Designing a minibinder against a Microcystis C40 family peptidase

The target is a C40 family peptidase from Microcystis, possibly a single domain of it: MDKNLIIEKAREFIDTPYEHQGRLKGIGIDCCGLIICVAHELGISNYDIGQYDRWADGVDLIREFTSECIPINDWEPGDILVFTIGKIPRHCGIVGSKDGNVTLIHAYSTIGRCVEHNLDKVWLDRIFQGFALKSKHLYQTNVFLQS

The starting binder has this sequence: QEDLTLLDILDILAEIVRNEPAAKQAREIIREIEEKDENFKDDAEKAETIRKLIRIILEDEESREKVAEFAKYSDVFREIFEEAKREYEEERRQ

Computed backbone of the complex, before any changes:
């Protein structure tokens, strides 16, 4: 998988307003919604938003994506990071690379929109776990959603 | 045993304000947050924003109850909230 495609797709969501459970580029997106929409647009996932009755809770969706990806310790640009806020893993984003710096692309409720900024010490200290997107894991998720 | 940072508190309060009915009453504070850089780097700025959000929360009973749950589990959060609450109540008496 070309991880640069993941980064380029994620950047299309920059400046999308933050909206809890939002899934619409340019209109409203939350932290897990960014990852879901990127995976969907790249054909990594066959998620059907209309089959989301058990996915209506953004917390459940974050948990399922966390369990459906490949846990990694040596994450790199294009990978997913789950972060703690207040000691609880409740935020996520996509690692980017810009001008030789490692960045974070995320829908950040405090700022109120999707942004990209340097993955500085503040955010590095918040890392709970890294994950890689894999089509093999997303195929398993797609089978469940087809039920 | 580590406690919450100012950024943790800010992020929790901002999330409460955006996801609860009090968000409608906090639109000016939220707009000010949205106009800042992607990351708060100055502790004084974080603290000022925290105090503004607490004032909005104190005017809404549902938001107060939500914050009280977080305050049970963080001494730093409790101290900041209680200090802001005392200041708010003192201002209303004057």

All structures and outcomes here are computer predictions, drawn from a model's assessment of the interface and not from measurement.

1. The binder's L7, in helix 1, rests against the target's R126. What does the substitution L7K do to the parent, meaning the best design so far? Result: It is predicted to destabilize the complex. The model cannot place the variant reliably. A positive lysine beside a positive arginine probably brings repulsion where leucine offered a nonpolar surface.

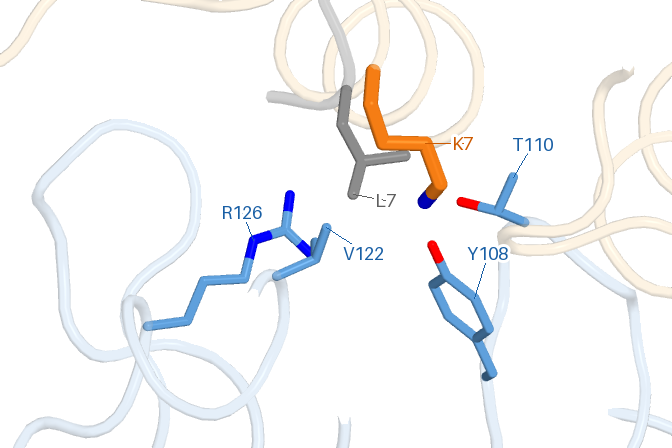
L7K laid onto the parent's pose near target Y108, T110, V122 and R126, with the old side chain gray, the new one orange and target residues blue. In every panel, a dashed line is a polar contact in that particular model; the description keeps to bonds found in a majority of the models.

2. The binder's D8 forms a salt bridge with target R126 and a hydrogen bond to the backbone of target G86, while its loop residue K36 grazes target I111 and R113. How does D8K with K36R fare? Result: The pair is predicted to bind more weakly, and its pose is uncertain. Reversing the charge that faces R126 is the likelier cause, though the substitutions are not tested separately.

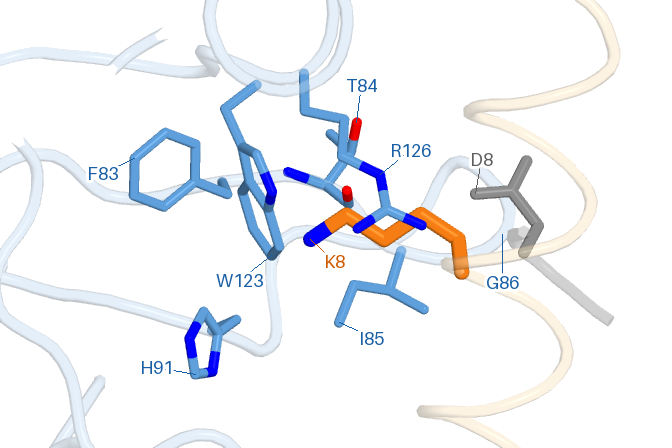
D8K laid onto the parent's pose, with target residues including I85, G86 and R126.

3. In the binder's helix 1, L10 and A14 both lie against target T110. What follows from L10H with A14Q? Result: By the model, the variant is less likely to bind, and no dependable pose emerges. The threonine may prefer nonpolar neighbors, or glutamine may be too long for the space alanine occupied.

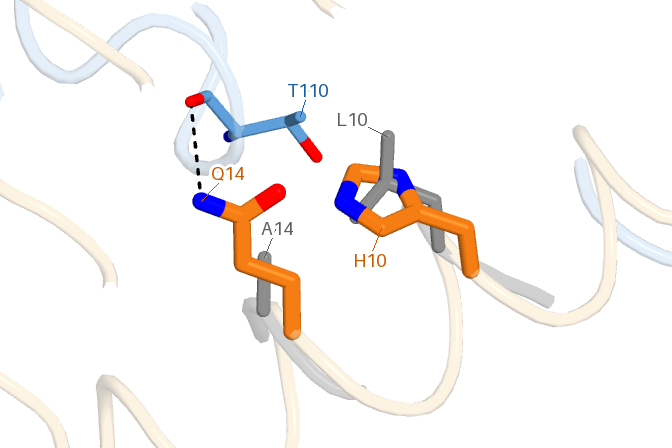
L10H and A14Q beside target T110.

4. The binder's D3 brushes target K87, and its R18 touches target S109 and hydrogen-bonds to that residue's backbone. What if D3L and R18L are made together? Result: Weaker binding is predicted, with no clear placement. Leucine's side chain cannot donate a hydrogen bond, so position 18 is a reasonable suspect, although losing a negative charge near K87 could also matter.

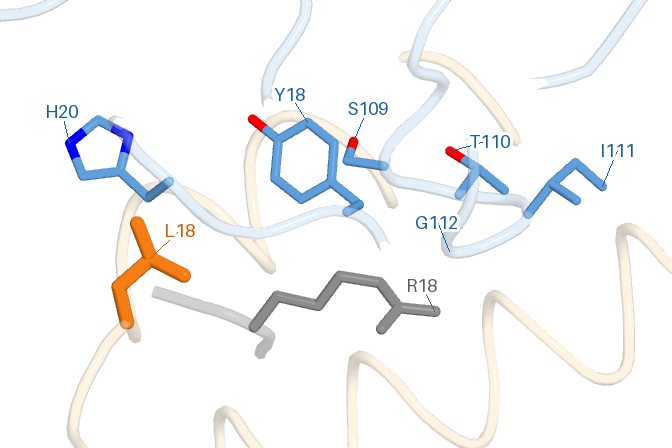
R18L laid onto the parent's pose, with target residues including S109, T110 and I111.

5. The binder's A14 meets target T110 with just a methyl group. What does A14V do alone? Result: It is predicted to stabilize the complex greatly, and the variant becomes the parent. V14 touches the same threonine, so the gain probably comes from a fuller fit. Valine adds compact nonpolar bulk without the length or polarity of the glutamine in step 3.

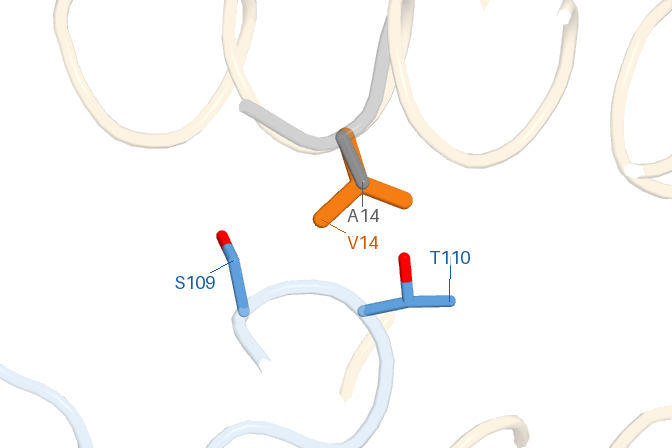
A14V beside target S109 and T110.

6. The binder's D8 still engages target G86 and R126, and I33 in its helix 2 sits against target T110 and I111. What is the effect of D8N with I33F? Result: The variant is much less likely to bind, by the model, which finds no trustworthy pose. Asparagine keeps aspartate's shape but lacks the charge for a salt bridge, and phenylalanine may crowd the target's loop. Either could be responsible.

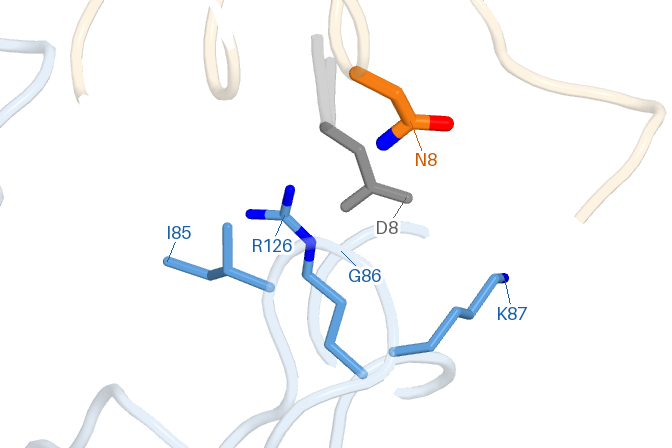
D8N laid onto the parent's pose near target I85, G86, K87 and R126.

7. The binder's D11 contacts target I85 and Y108, hydrogen-bonds to Y108 and T110, and forms a salt bridge with R126. Its R18 bonds to the backbone of target S109. How do D11F and R18F compare with the parent? Result: Together they are predicted to destabilize the complex severely, leaving the pose unresolved. Phenyl rings can make none of those polar bonds, which likely explains the loss without showing which position matters more.

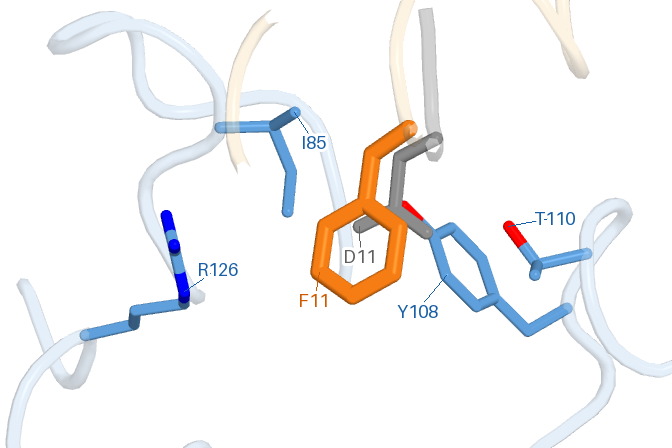
D11F with target I85, Y108, T110 and R126.

8. Near the binder's N terminus, E2 makes only glancing contact with target K87. What happens with E2I? Result: The variant is predicted to bind more weakly. I2 touches K87 just as lightly, so the contacts do not explain the change. A loose attraction between glutamate and lysine may have been lost.

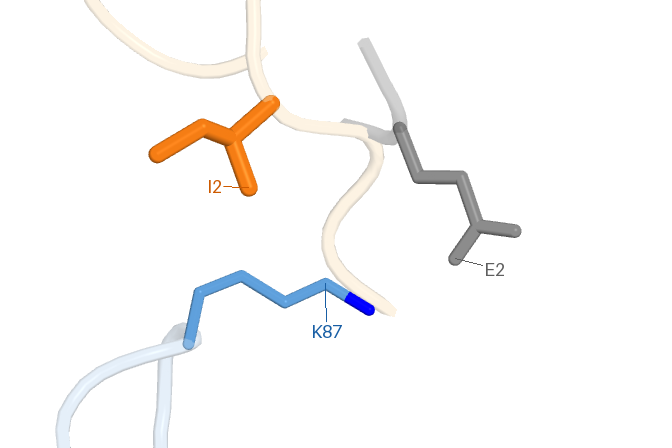
E2I near target K87.

9. The binder's D11 sits among target I85, Y108, T110 and R126. What does D11W do as a single substitution? Result: The model predicts far weaker binding and cannot settle on a pose. This isolates position 11. Tryptophan is bulky and uncharged, whereas the site seems to need a small carboxylate that accepts hydroxyl hydrogen bonds and pairs with the arginine.

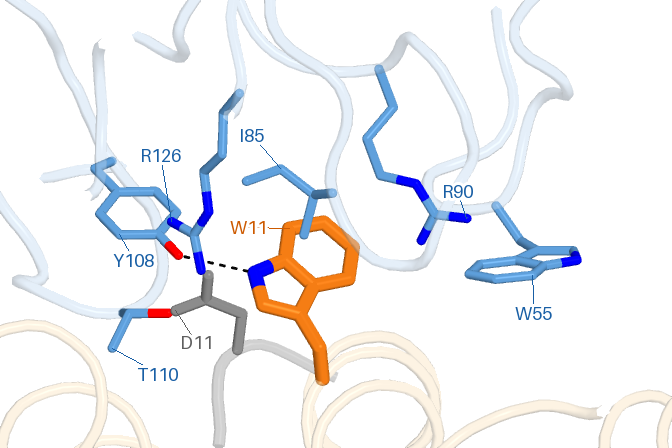
D11W with target residues including I85, Y108, T110 and R126.

10. The binder's E15 lies along target R54 and W55, with a salt bridge to R54 and a hydrogen bond to target S109. What comes of E15S? Result: Shortening the side chain is predicted to destabilize the complex. S15 hardly reaches R54 or W55, and both polar bonds disappear. Binder E34 gains contact with target I111, but this apparently cannot replace glutamate's reach and charge.

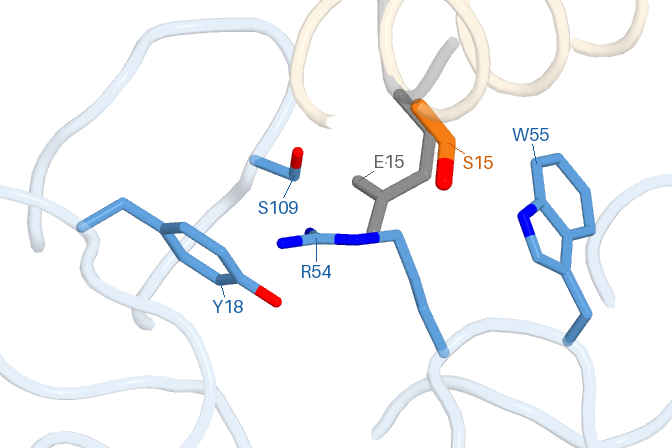
E15S with target Y18, R54, W55 and S109.

11. The binder's L4 leans on target G86 and K87, while its K41 has no lasting contact with the target. How does L4F with K41Q fare? Result: The pair is predicted to bind more tightly, and both substitutions enter the parent. F4 covers the same residues, Q41 stays out of contact, and binder R18 gains a hydrogen bond to the backbone of target T110. A flat ring may suit the exposed backbone at glycine, but removing a positive charge could also help against a site rich in arginines.

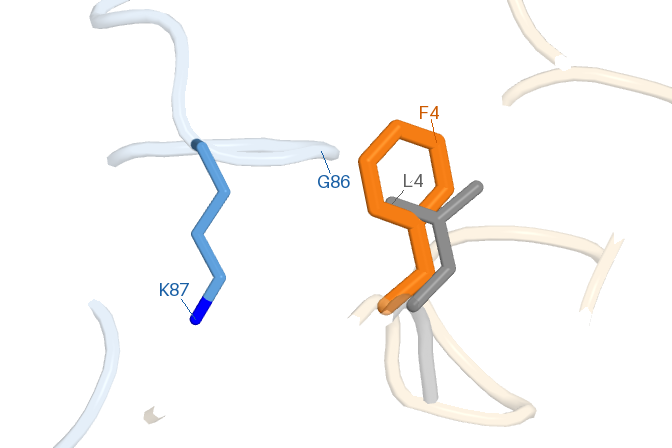
L4F beside target G86 and K87.

12. The binder's L7 touches target R126, and its loop residue N39 skims target H117 and W123. What do L7M and N39Q do together? Result: Predicted binding is essentially unchanged, and the parent is kept. M7 retains the R126 contact and adds a hydrogen bond through the backbone, while Q39 settles against H117 and W123. However, binder L10 loses target T110 and binder D11 loses target I85, so gains and losses may cancel. Uncharged methionine seems acceptable where lysine was unfavorable.

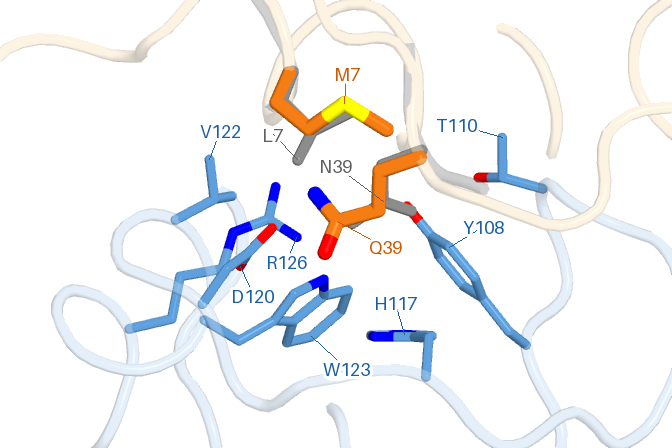
L7M and N39Q with target residues including H117, W123 and R126.

13. The binder's Q1 makes a backbone hydrogen bond with target K87, and its N39 is still only just in touch with target H117 and W123. What is the effect of Q1N with N39V? Result: This variant is more likely to bind, by the model, and becomes the parent. N1 keeps the backbone bond, while V39 nestles against target Y108, T110 and I111. Binder L7 gains target W123, binder I33 gains target I111, and binder K36 makes a backbone hydrogen bond with target R113. The L10 and D11 contacts lost in step 12 go here too. Valine's new nonpolar contacts are the likelier source of the gain, though neither substitution is isolated.

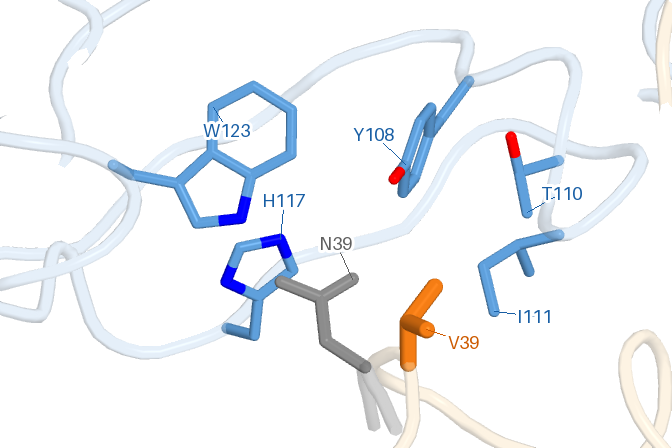
N39V with target Y108, T110, I111, H117 and W123.

14. The binder's L7 now lies against target W123 and R126, and its D11 bonds to target Y108, T110 and R126. What follows from L7Y with D11N? Result: A large destabilization of the complex is predicted, with no reliable pose. Asparagine is about aspartate's size, which hints that charge matters at position 11, but a tyrosine too large for position 7 could also account for the result.

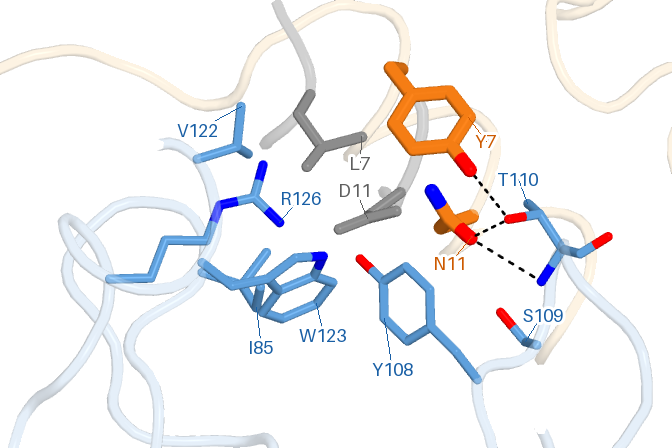
L7Y and D11N with target residues including Y108, T110, W123 and R126.

15. The binder's R18 hydrogen-bonds to the backbone of target S109 and T110. What does R18A do alone? Result: The variant is predicted to bind much more weakly. A18 has no persistent target contact. Binder E15 also loses its bond to target S109, and binder L7 and I33 lose target W123 and I111, respectively. Binder L10 and D11 regain target T110 and I85, to little avail. Arginine's long reach and hydrogen-bond donors probably anchor the helix to this loop, consistent with steps 4 and 7.

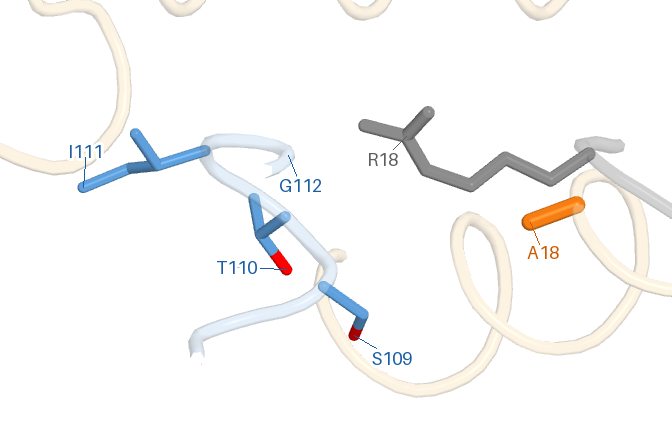
R18A with target S109, T110, I111 and G112.

16. In the binder's helix 2, E34 makes a backbone hydrogen bond with target R113. How does E34M fare? Result: By the model, binding becomes less likely. M34 keeps that bond and adds contact with target I111 and G112. Binder D11 regains target I85, while binder L7 loses target W123. That loss, or the removal of a negative charge near R113, may outweigh the extra packing, but the contacts give no clear answer.

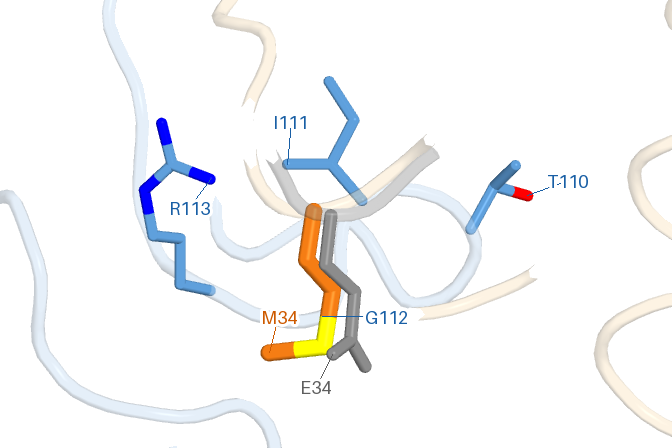
E34M with target T110, I111, G112 and R113.

17. The binder's D8 touches target I85 and bonds to the backbone of G86, its D11 bonds to target Y108 and T110, and both pair with target R126. What happens with D8W and D11Y? Result: Much weaker binding is predicted, and the model cannot dock the variant with any certainty. Large rings replace both carboxylates facing R126, probably adding crowding to the loss of salt bridges, in keeping with earlier steps at these positions.

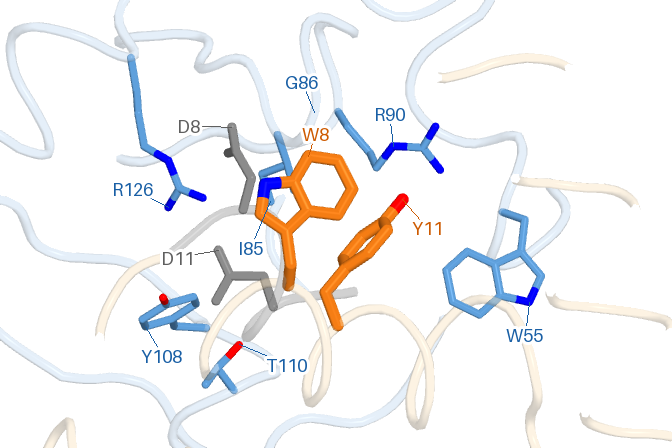
D8W and D11Y laid onto the parent's pose, with target residues including G86, Y108, T110 and R126.

18. The binder's I16, in helix 1, rests on target W55. What does I16E do? Result: It is predicted to destabilize the complex sharply. E16 holds no steady contact with the target, and the binder shifts position. Binder E15 loses target W55, binder L7 loses target W123, and binder D8 loses its hydrogen bond to target G86. Nonpolar contact with the tryptophan likely helps seat the whole helix, a role that suits a charged glutamate poorly.

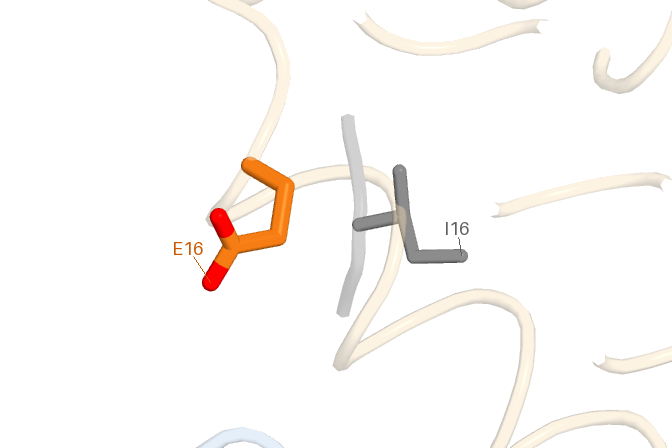
I16E, with the parent binder laid onto the new pose and no target residue close enough to be drawn.

The best design overall is the one from step 13, carrying Q1N, L4F, A14V, N39V and K41Q. It is predicted to bind far more tightly than the starting binder, and its interface is modelled with confidence.

Its sequence is: NEDFTLLDILDILVEIVRNEPAAKQAREIIREIEEKDEVFQDDAEKAETIRKLIRIILEDEESREKVAEFAKYSDVFREIFEEAKREYEEERRQ

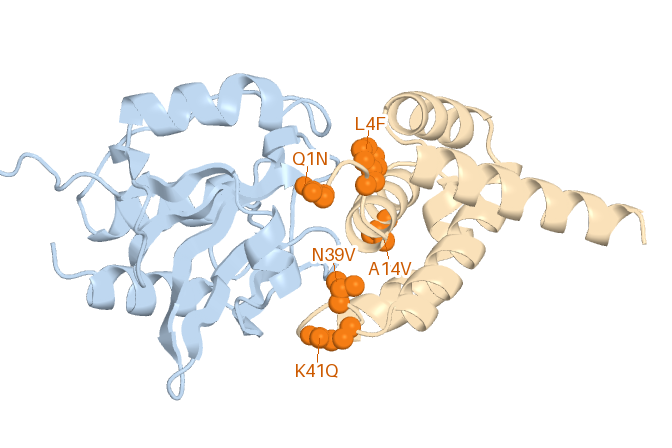
The final complex, with the target pale blue, the binder pale orange and the side chains that differ from the start shown as orange spheres.

The predictions favor a binder whose helix 1 matches the target's polar groups closely. Aspartates at binder positions 8 and 11 pair with target R126, and D11 also bonds to target Y108 and T110. Binder E15 reaches target R54 and S109, and binder R18 holds the backbone of S109 and T110. Single substitutions support the roles of positions 11, 15 and 18, while the evidence for position 8 comes only from pairs.

Around these bonds, the model favors well-fitted nonpolar side chains: valine at binder position 14 against target T110, isoleucine at 16 against target W55, and leucine or perhaps methionine at 7 against target R126. Binder F4 over target G86 and K87, and binder V39 against target Y108, T110 and I111, also appear favorable, though each arrives with a second substitution.

The predictions argue against a positive charge facing target R126, aromatic rings in place of the binder's key aspartates, shortening binder E15 or R18, and an acidic residue at binder position 16. They also favor keeping the glutamates at binder positions 2 and 34, near target K87 and R113, where nonpolar replacements weaken predicted binding even when they add contacts.